Nanobody variants against elongation factor P

An isoleucine on a loop near the start of the target chain stood out at this site, offering a nonpolar side chain beside a group of strands. The target was elongation factor P from Alphaproteobacteria, possibly a single domain of it, and the binder was a 117-residue nanobody. Nothing here was measured; every structure and every outcome was predicted.

Target sequence: MTRALFLLAGLAACAPAQPIKPVPGGEIGVLQQGFYVCELPGDATGPAGIRQDAQDFSVHNGSRYSTSEGRGTYLLTGDFVVMTSGPKKGQQFRQLSNNFLRELNANGKETDLRCVRRVQNNR

Starting nanobody: QWQLVESGGGLVQAGGSLRLSCTASGFTFSSAVTGWYRQTAGNEREWVAFITEDDSIVYADSVKGRFTISRDNAKNTVYLQMNSLKPEDTAVYYCAAFDHKRKRSSWGQGTPVTVSS

Predicted structure:
Amino acid sequence: MTRALFLLAGLAACAPAQPIKPVPGGEIGVLQQGFYVCELPGDATGPAGIRQDAQDFSVHNGSRYSTSEGRGTYLLTGDFVVMTSGPKKGQQFRQLSNNFLRELNANGKETDLRCVRRVQNNR
Amino acid sequence: QWQLVESGGGLVQAGGSLRLSCTASGFTFSSAVTGWYRQTAGNEREWVAFITEDDSIVYADSVKGRFTISRDNAKNTVYLQMNSLKPEDTAVYYCAAFDHKRKRSSWGQGTPVTVSS
């Protein structure tokens, strides 16, 4: 009977089915939770960064964020973040590291705005 | 088991319209962030539009006012109505769904759209 042959062929064919090539957008992820402090670059004679307090936000569980204006959701795929609802709806970032986001403009190019998670908790 | 099937792509003249559809099987759109990406040869992916499980909608600036995303939960289908098409809208369009609670994503294989002058 073909069962043994099928099992052997099945084991050979059960090497992972050809992995689906990553499509644009990548795998869904989550941002590190915490408070993100946003700044523009400073000048040569002044502070290292110029605080943009109105841009600050907190990241929460369940792909959510909040600001002083309200709350919303975000989507992280690969290294790309888009705010999908709430006060920052439509704002985009590239995740450069676990704690570091660089804003993107409407054309997908980096702006001067950086938002960096402040490490305050030992959790 | 999660599968997305796109349809509605094709060749259209500039100024024309197309309606893309994306039907899901194995899961429901009502619990996922769903949307569209597009990609031209040799370029990075570009998001187009998203609709959240709470019906919040966001569009890329390049398509605002011309494209409309919608969802029909009874048919388990998401649509992208594309009006006033331009040659720069030429791309392969991908439907995607993201369930952040289950940390799952699903992508279609893409549907090509060509806008000719």

Residues are numbered sequentially along each chain, without an antibody scheme. In the starting model, F98 of the binder's CDR3 rested on that isoleucine, target I28, and on target L75 and T77. CDR2 lay across target L75, V82, T84, S85 and K89, while the framework met the target around P24 and at F80, V82 and Q92. All mutations were in the binder, and each mutant was compared with the template, meaning the best design up to that point.

1. The I57->T, K103->L mutant was predicted to gain a great deal of affinity. In CDR3, lysine had only grazed target I28, whereas leucine packed against it, a natural pairing of aliphatic side chains. In CDR2, position 57 went from brushing target K89 to making a backbone hydrogen bond with it, although binder Y37 lost its hydrogen bond to target T77. Either mutation could have supplied the gain, and both entered the template.

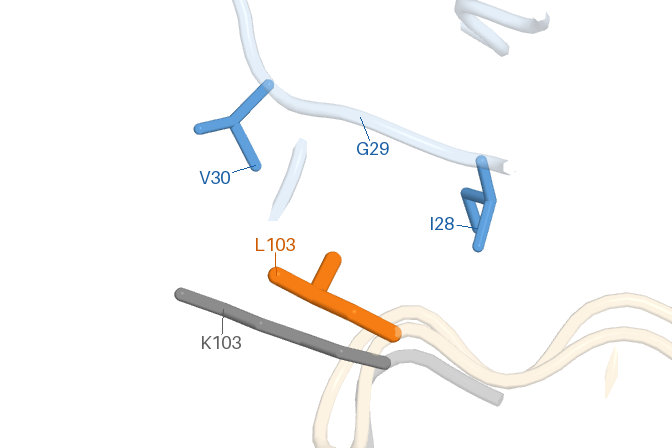
K103->L beside target I28, G29 and V30, with the old side chain in gray, the new one in orange and target residues in blue. Dashes in these pictures mark polar contacts in a single prediction; some don't hold up in repeat predictions, and the text doesn't count them.

2. The computed effect of F98->V with S105->R was a large reduction in binding. F98 had bridged target I28, L75 and T77, while S105 had only skimmed I28. The mutant could not be placed reliably, so its contacts were unknown. Valine may have been too small to replace the ring, or arginine too bulky for its position. Neither was kept.

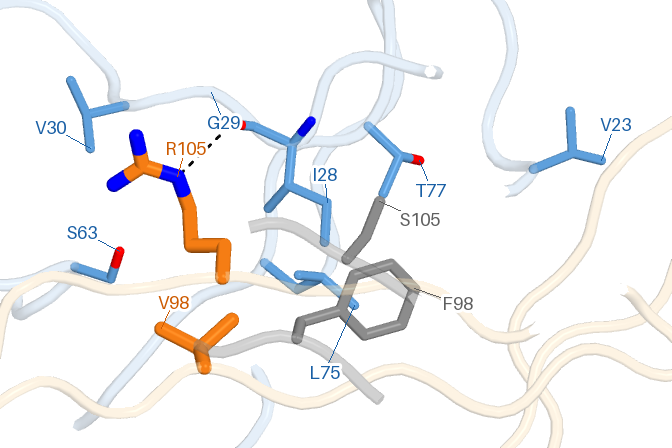
F98->V and S105->R, with target residues including I28, L75 and T77.

3. With R104->I in place, the binder was expected to hold the target about as well as before. Both arginine and isoleucine made only glancing contact with target I28. A nonpolar side chain apparently earned nothing at a CDR3 position so marginal to the interface, and the template kept R104.

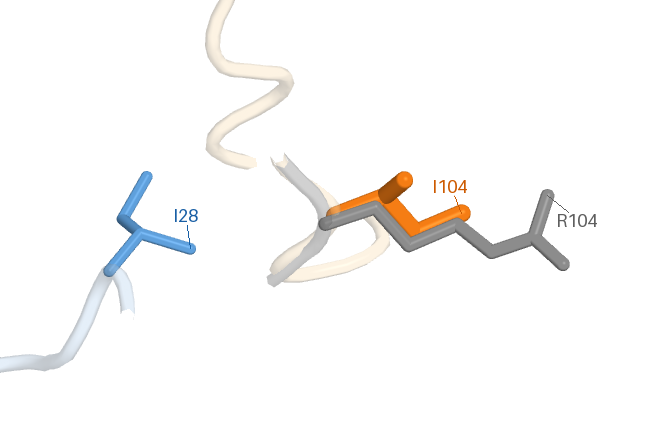
R104->I near target I28.

4. In the model, D55->G with S56->D probably enhanced recognition of the target. Position 55 had no stable contact before or after. D56 still lay against target S85 but gave up the serine's hydrogen bond to the backbone of target T84, so the contacts did not explain the gain. Glycine may have eased the CDR2 turn, or the negative charge may have been better placed one residue along. Both mutations were carried forward.

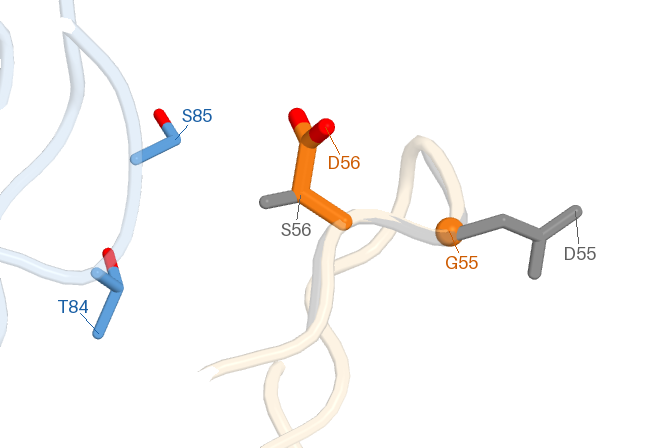
S56->D and D55->G near target T84 and S85, with the old binder laid onto the new pose.

5. The F50->A, S105->H mutant was predicted to lose affinity. F50 had covered target L75 and V82, whereas alanine scarcely reached L75 and T84. H105 packed against target I28 and hydrogen-bonded to its backbone, where serine had merely brushed target G26. The binder shifted, bringing its V33 onto the strands but separating F98 from target L75 and T77 and breaking the hydrogen bond from W47 to target Q92. Lost aromatic packing plausibly outweighed the new contacts, and the template stood.

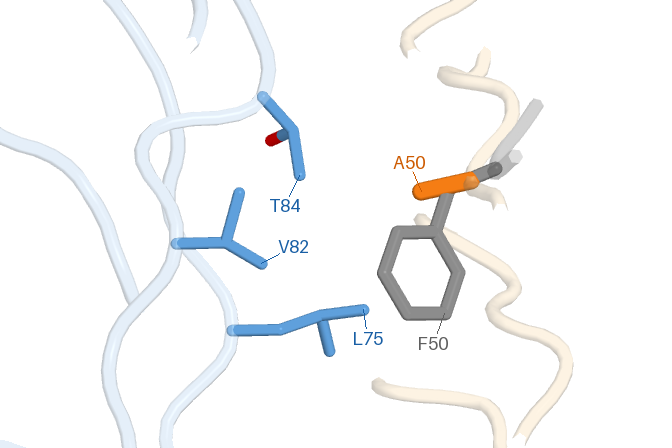
F50->A with target L75, V82 and T84.

6. Judged against the template, T57->Y with L103->F sharply reduced predicted binding. Y57 preserved the backbone hydrogen bond to target K89. F103 left target I28 for V30 and G62, and the pose moved, with binder W107 sliding from target G25 to V23. The rigid ring may not have fitted where leucine had, though the tyrosine could also have contributed. Both were dropped.

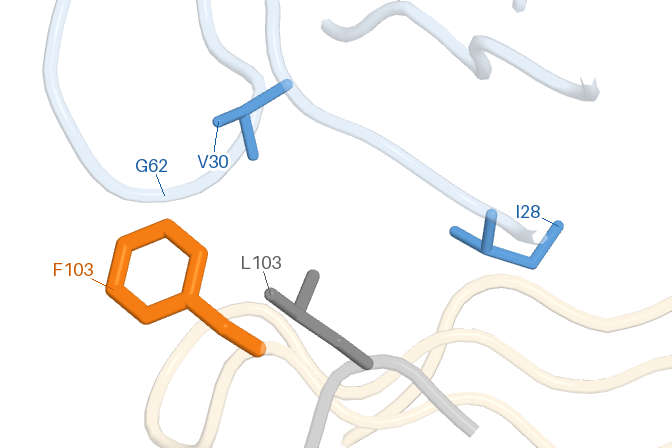
L103->F with target I28, V30 and G62.

7. Carrying V33->T, the binder was expected to bind better. This CDR1 valine had lightly touched target L75, and the threonine had no lasting contact of its own. Elsewhere, binder L103 added packing against target V30, and W107 traded target G25 for V23. Exchanging a methyl group for a hydroxyl therefore seemed to act indirectly, perhaps by letting neighboring loops settle differently. T33 joined the template.

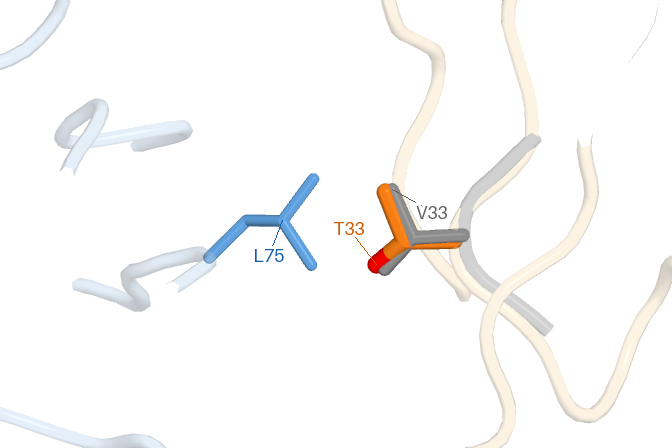
V33->T near target L75.

8. According to the model, T52->Y with L103->Y probably impaired recognition severely. T52 had sat against target T84, and L103 against target I28 and V30. No dependable complex emerged for the mutant. Each mutation put a large ring where a smaller side chain had fitted, so crowding was a reasonable guess, but it could not be assigned to either site. The template was unchanged.

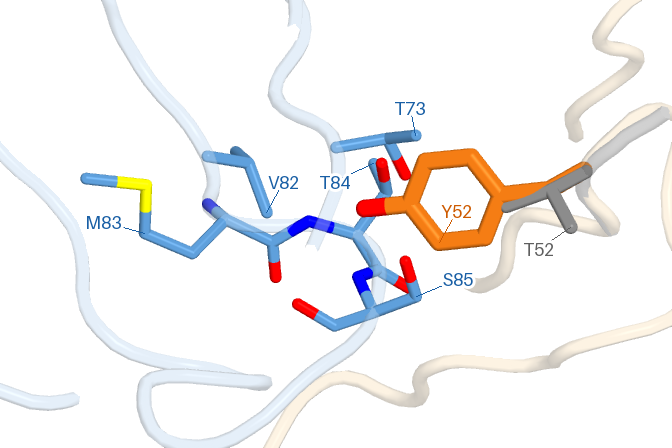
T52->Y near target T73, V82, T84 and S85, with the mutant laid onto the earlier design's pose.

9. The F98->I, D99->W mutant was predicted to lose much of its affinity. I98 held on to target I28 and L75 but no longer reached T77. W99 found no steady partner, where aspartate had grazed target I28, and binder Y37 came away from target P24. Nonpolar character without the reach of phenylalanine may have been insufficient at 98, although the tryptophan might also have distorted CDR3. Neither mutation was retained.

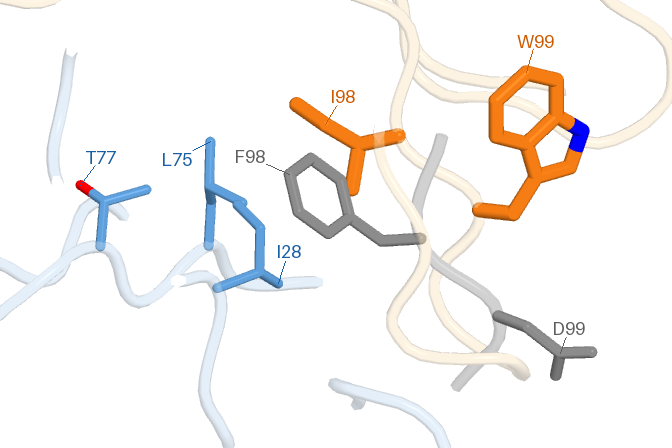
F98->I and D99->W with target I28, L75 and T77.

10. The modelled effect of F98->V with H100->Y was a steep fall in binding. Valine kept target I28 and L75 and lost T77. H100 had nestled among target I28, S63 and L75, hydrogen-bonding to S63; tyrosine lay against G62, S63 and T73 without that bond. Despite some new framework packing, binder L103 lost target I28 and W47 lost its hydrogen bond to target Q92. The pair appeared to loosen the CDR3 cluster and was set aside.

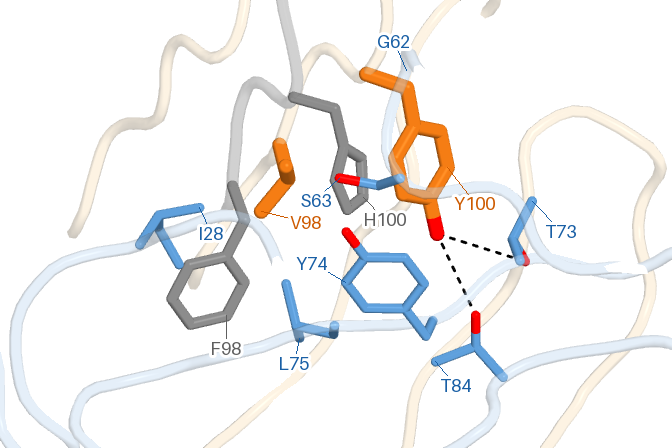
H100->Y and F98->V, with target residues including I28, G62, S63, T73 and L75.

11. With D99->G and S105->K in place, the binder was expected to bind far more weakly. D99 had hardly touched target I28, while S105 in this template hydrogen-bonded to target E27. Lysine could in principle pair with that glutamate, but the model gave no trustworthy arrangement. Glycine may have made CDR3 too flexible, or lysine may have been too long. The template stayed as it was.

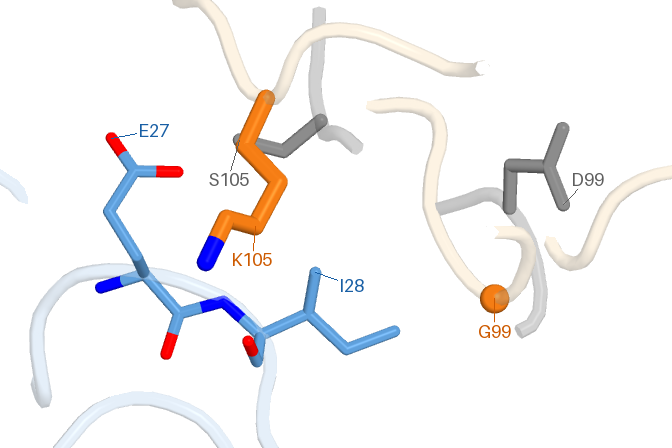
S105->K and D99->G near target E27 and I28, with the mutant laid onto the earlier design's pose.

12. In the model, T52->V with D99->E probably left recognition intact. Valine, similar in shape to threonine, kept the packing against target T84, suggesting that the hydroxyl was dispensable. E99 was as peripheral to target I28 as D99 had been. A salt bridge appeared between binder D56 and target K89 without evident net benefit, and the mutations were not adopted.

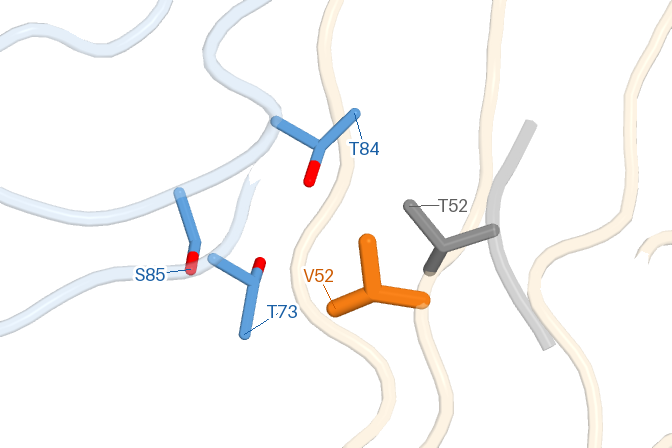
T52->V with target T73, T84 and S85.

13. The R104->D mutant was predicted to lose affinity. Aspartate gave up the arginine's faint contact with target I28, and the pose shifted. Binder Y37 moved from target P24 to T77, while H100 lost both its hydrogen bond to target S63 and its packing against L75. Since isoleucine had been tolerated, the added negative charge was a likelier cause than the missing positive one, perhaps through repulsion from target E27. R104 remained.

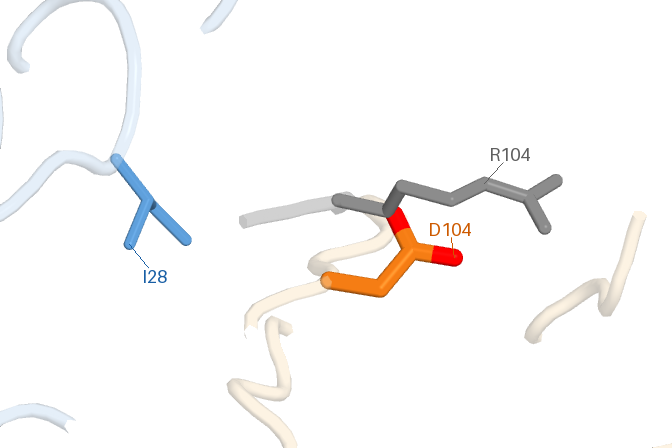
R104->D near target I28.

14. Relative to the template, T52->S with D56->N reduced computed binding. T52 and D56 had packed against target T84 and S85 respectively, and their replacements only skirted that area. The binder shifted, its T33 settling on target L75 and T84 as H100 lost L75 and its hydrogen bond to target S63. Given the tolerance for valine, a branched side chain at 52 may have mattered, but so may the charge at 56. Neither change was kept.

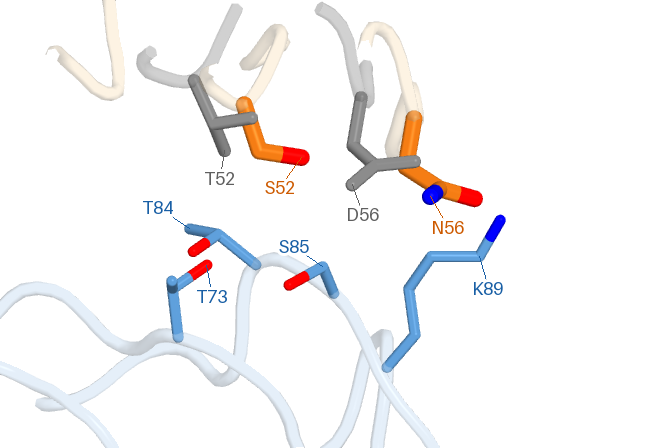
T52->S and D56->N with target T73, T84, S85 and K89.

15. Bearing V58->Y, the binder was expected to bind much less well. Valine had fitted against target T84 and K89, whereas tyrosine lay on target V82 in an altered pose. Binder W47 lost its own contact with V82 and its hydrogen bond to target Q92. A new salt bridge from binder D54 to target K89 did not make up the difference. The ring seemed to compete with W47 for space, and V58 was retained.

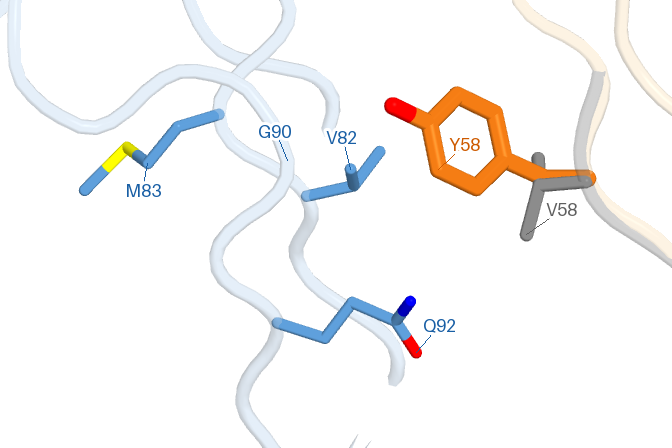
V58->Y near target V82, M83, G90 and Q92, with the old binder laid onto the new pose.

16. The model suggested that H100->N with S105->Y greatly impaired recognition. Asparagine only brushed target G62, S63 and T73, replacing neither the histidine's packing nor its hydrogen bond. Y105 lay against target E27 and I28 but lacked the serine's hydrogen bond to E27. The pose moved, and binder L103 left target I28. Too little bulk at 100, too much at 105, or both could have been responsible. The template stood.

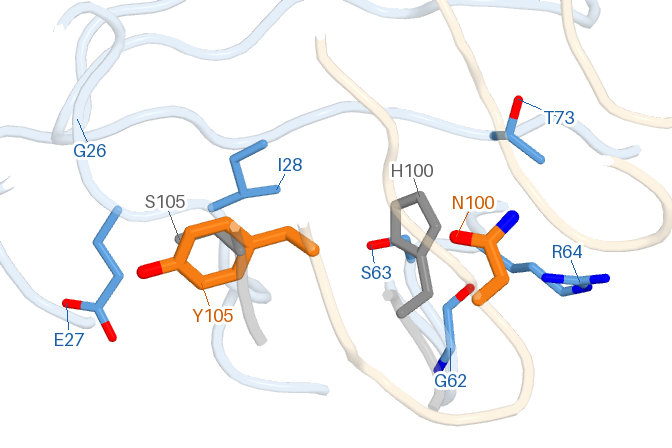
H100->N and S105->Y, with target residues including E27, I28, G62, S63 and T73.

17. The F50->M mutant was predicted to keep roughly the template's affinity. F50 had rested on target L75, and methionine reached both L75 and V82. A sizeable, flexible nonpolar side chain thus appeared to serve as well as an aromatic ring on this strand surface. With no clear gain, F50 stayed.

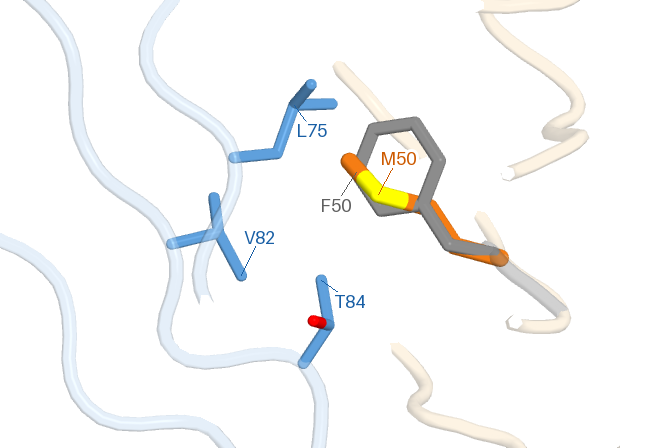
F50->M with target L75, V82 and T84.

18. The computed effect of R104->K on binding was neutral. Lysine preserved the positive charge and, like arginine, only skimmed target I28. This agreed with a peripheral position at which aspartate alone, of the residues tried, had carried a cost. The template was not altered.

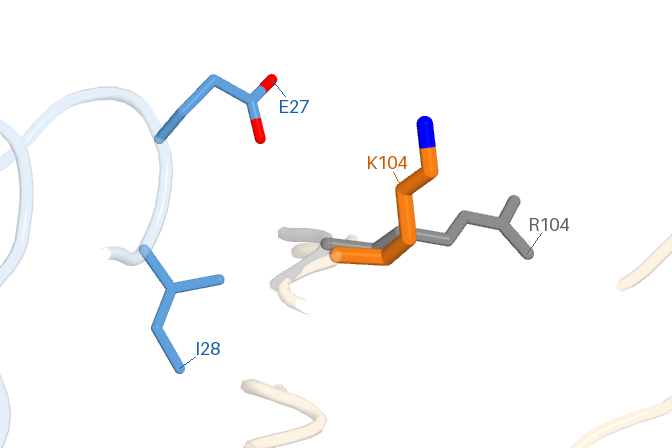
R104->K near target E27 and I28.

19. According to the model, V58->H with F98->L probably weakened recognition by a wide margin. V58 had contacted target T84 and K89, and F98 target I28, L75 and T77, but the mutant had no reliable placement. Histidine may have crowded position 58, as tyrosine seemed to, while leucine may have covered less surface than the ring. Their effects could not be separated, and neither was carried forward.

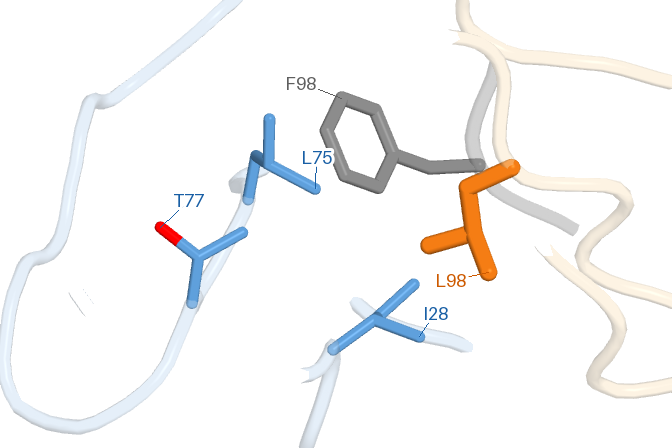
F98->L near target I28, L75 and T77, with the mutant laid onto the earlier design's pose.

The best design overall was mutant 7, which combined V33->T, D55->G, S56->D, I57->T and K103->L. Its interface was modelled with confidence, and its predicted binding was far better than that of the starting nanobody.

Final sequence: QWQLVESGGGLVQAGGSLRLSCTASGFTFSSATTGWYRQTAGNEREWVAFITEDGDTVYADSVKGRFTISRDNAKNTVYLQMNSLKPEDTAVYYCAAFDHKRLRSSWGQGTPVTVSS

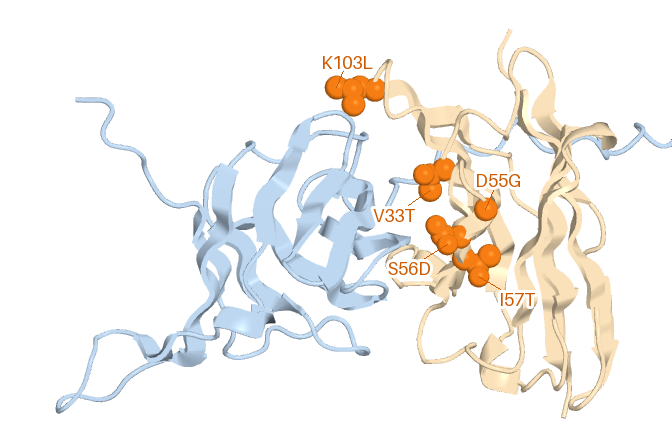
The whole final complex, with the target in pale blue, the binder in pale orange and side chains that differ from the start as orange spheres.

The predictions favored a CDR3 that gathered around target I28. Binder F98 linked it to target L75 and T77, H100 added ring packing and a hydrogen bond to target S63, and L103 extended the nonpolar cover to target V30. Small, polar S105 bonded to target E27. Every mutant that replaced F98, H100 or S105, or put a ring at 103, fared worse, although each carried a second mutation.

Across the target strands, the predictions favored a substantial nonpolar residue at binder position 50, either phenylalanine or methionine, and compact branched residues at 52 and 58 against target T84. They also favored T33, the G55 and D56 pair, and T57 in company with L103. In the framework, which was never mutated, W47 covered target F80, V82 and Q92, while Y37, R45 and W107 met target V23 or P24. The changes to avoid, on this computed evidence, were tyrosine at 58, aspartate at 104 and, less certainly, rings at 52 or 103 and smaller side chains at 52 or 98, or alanine at 50.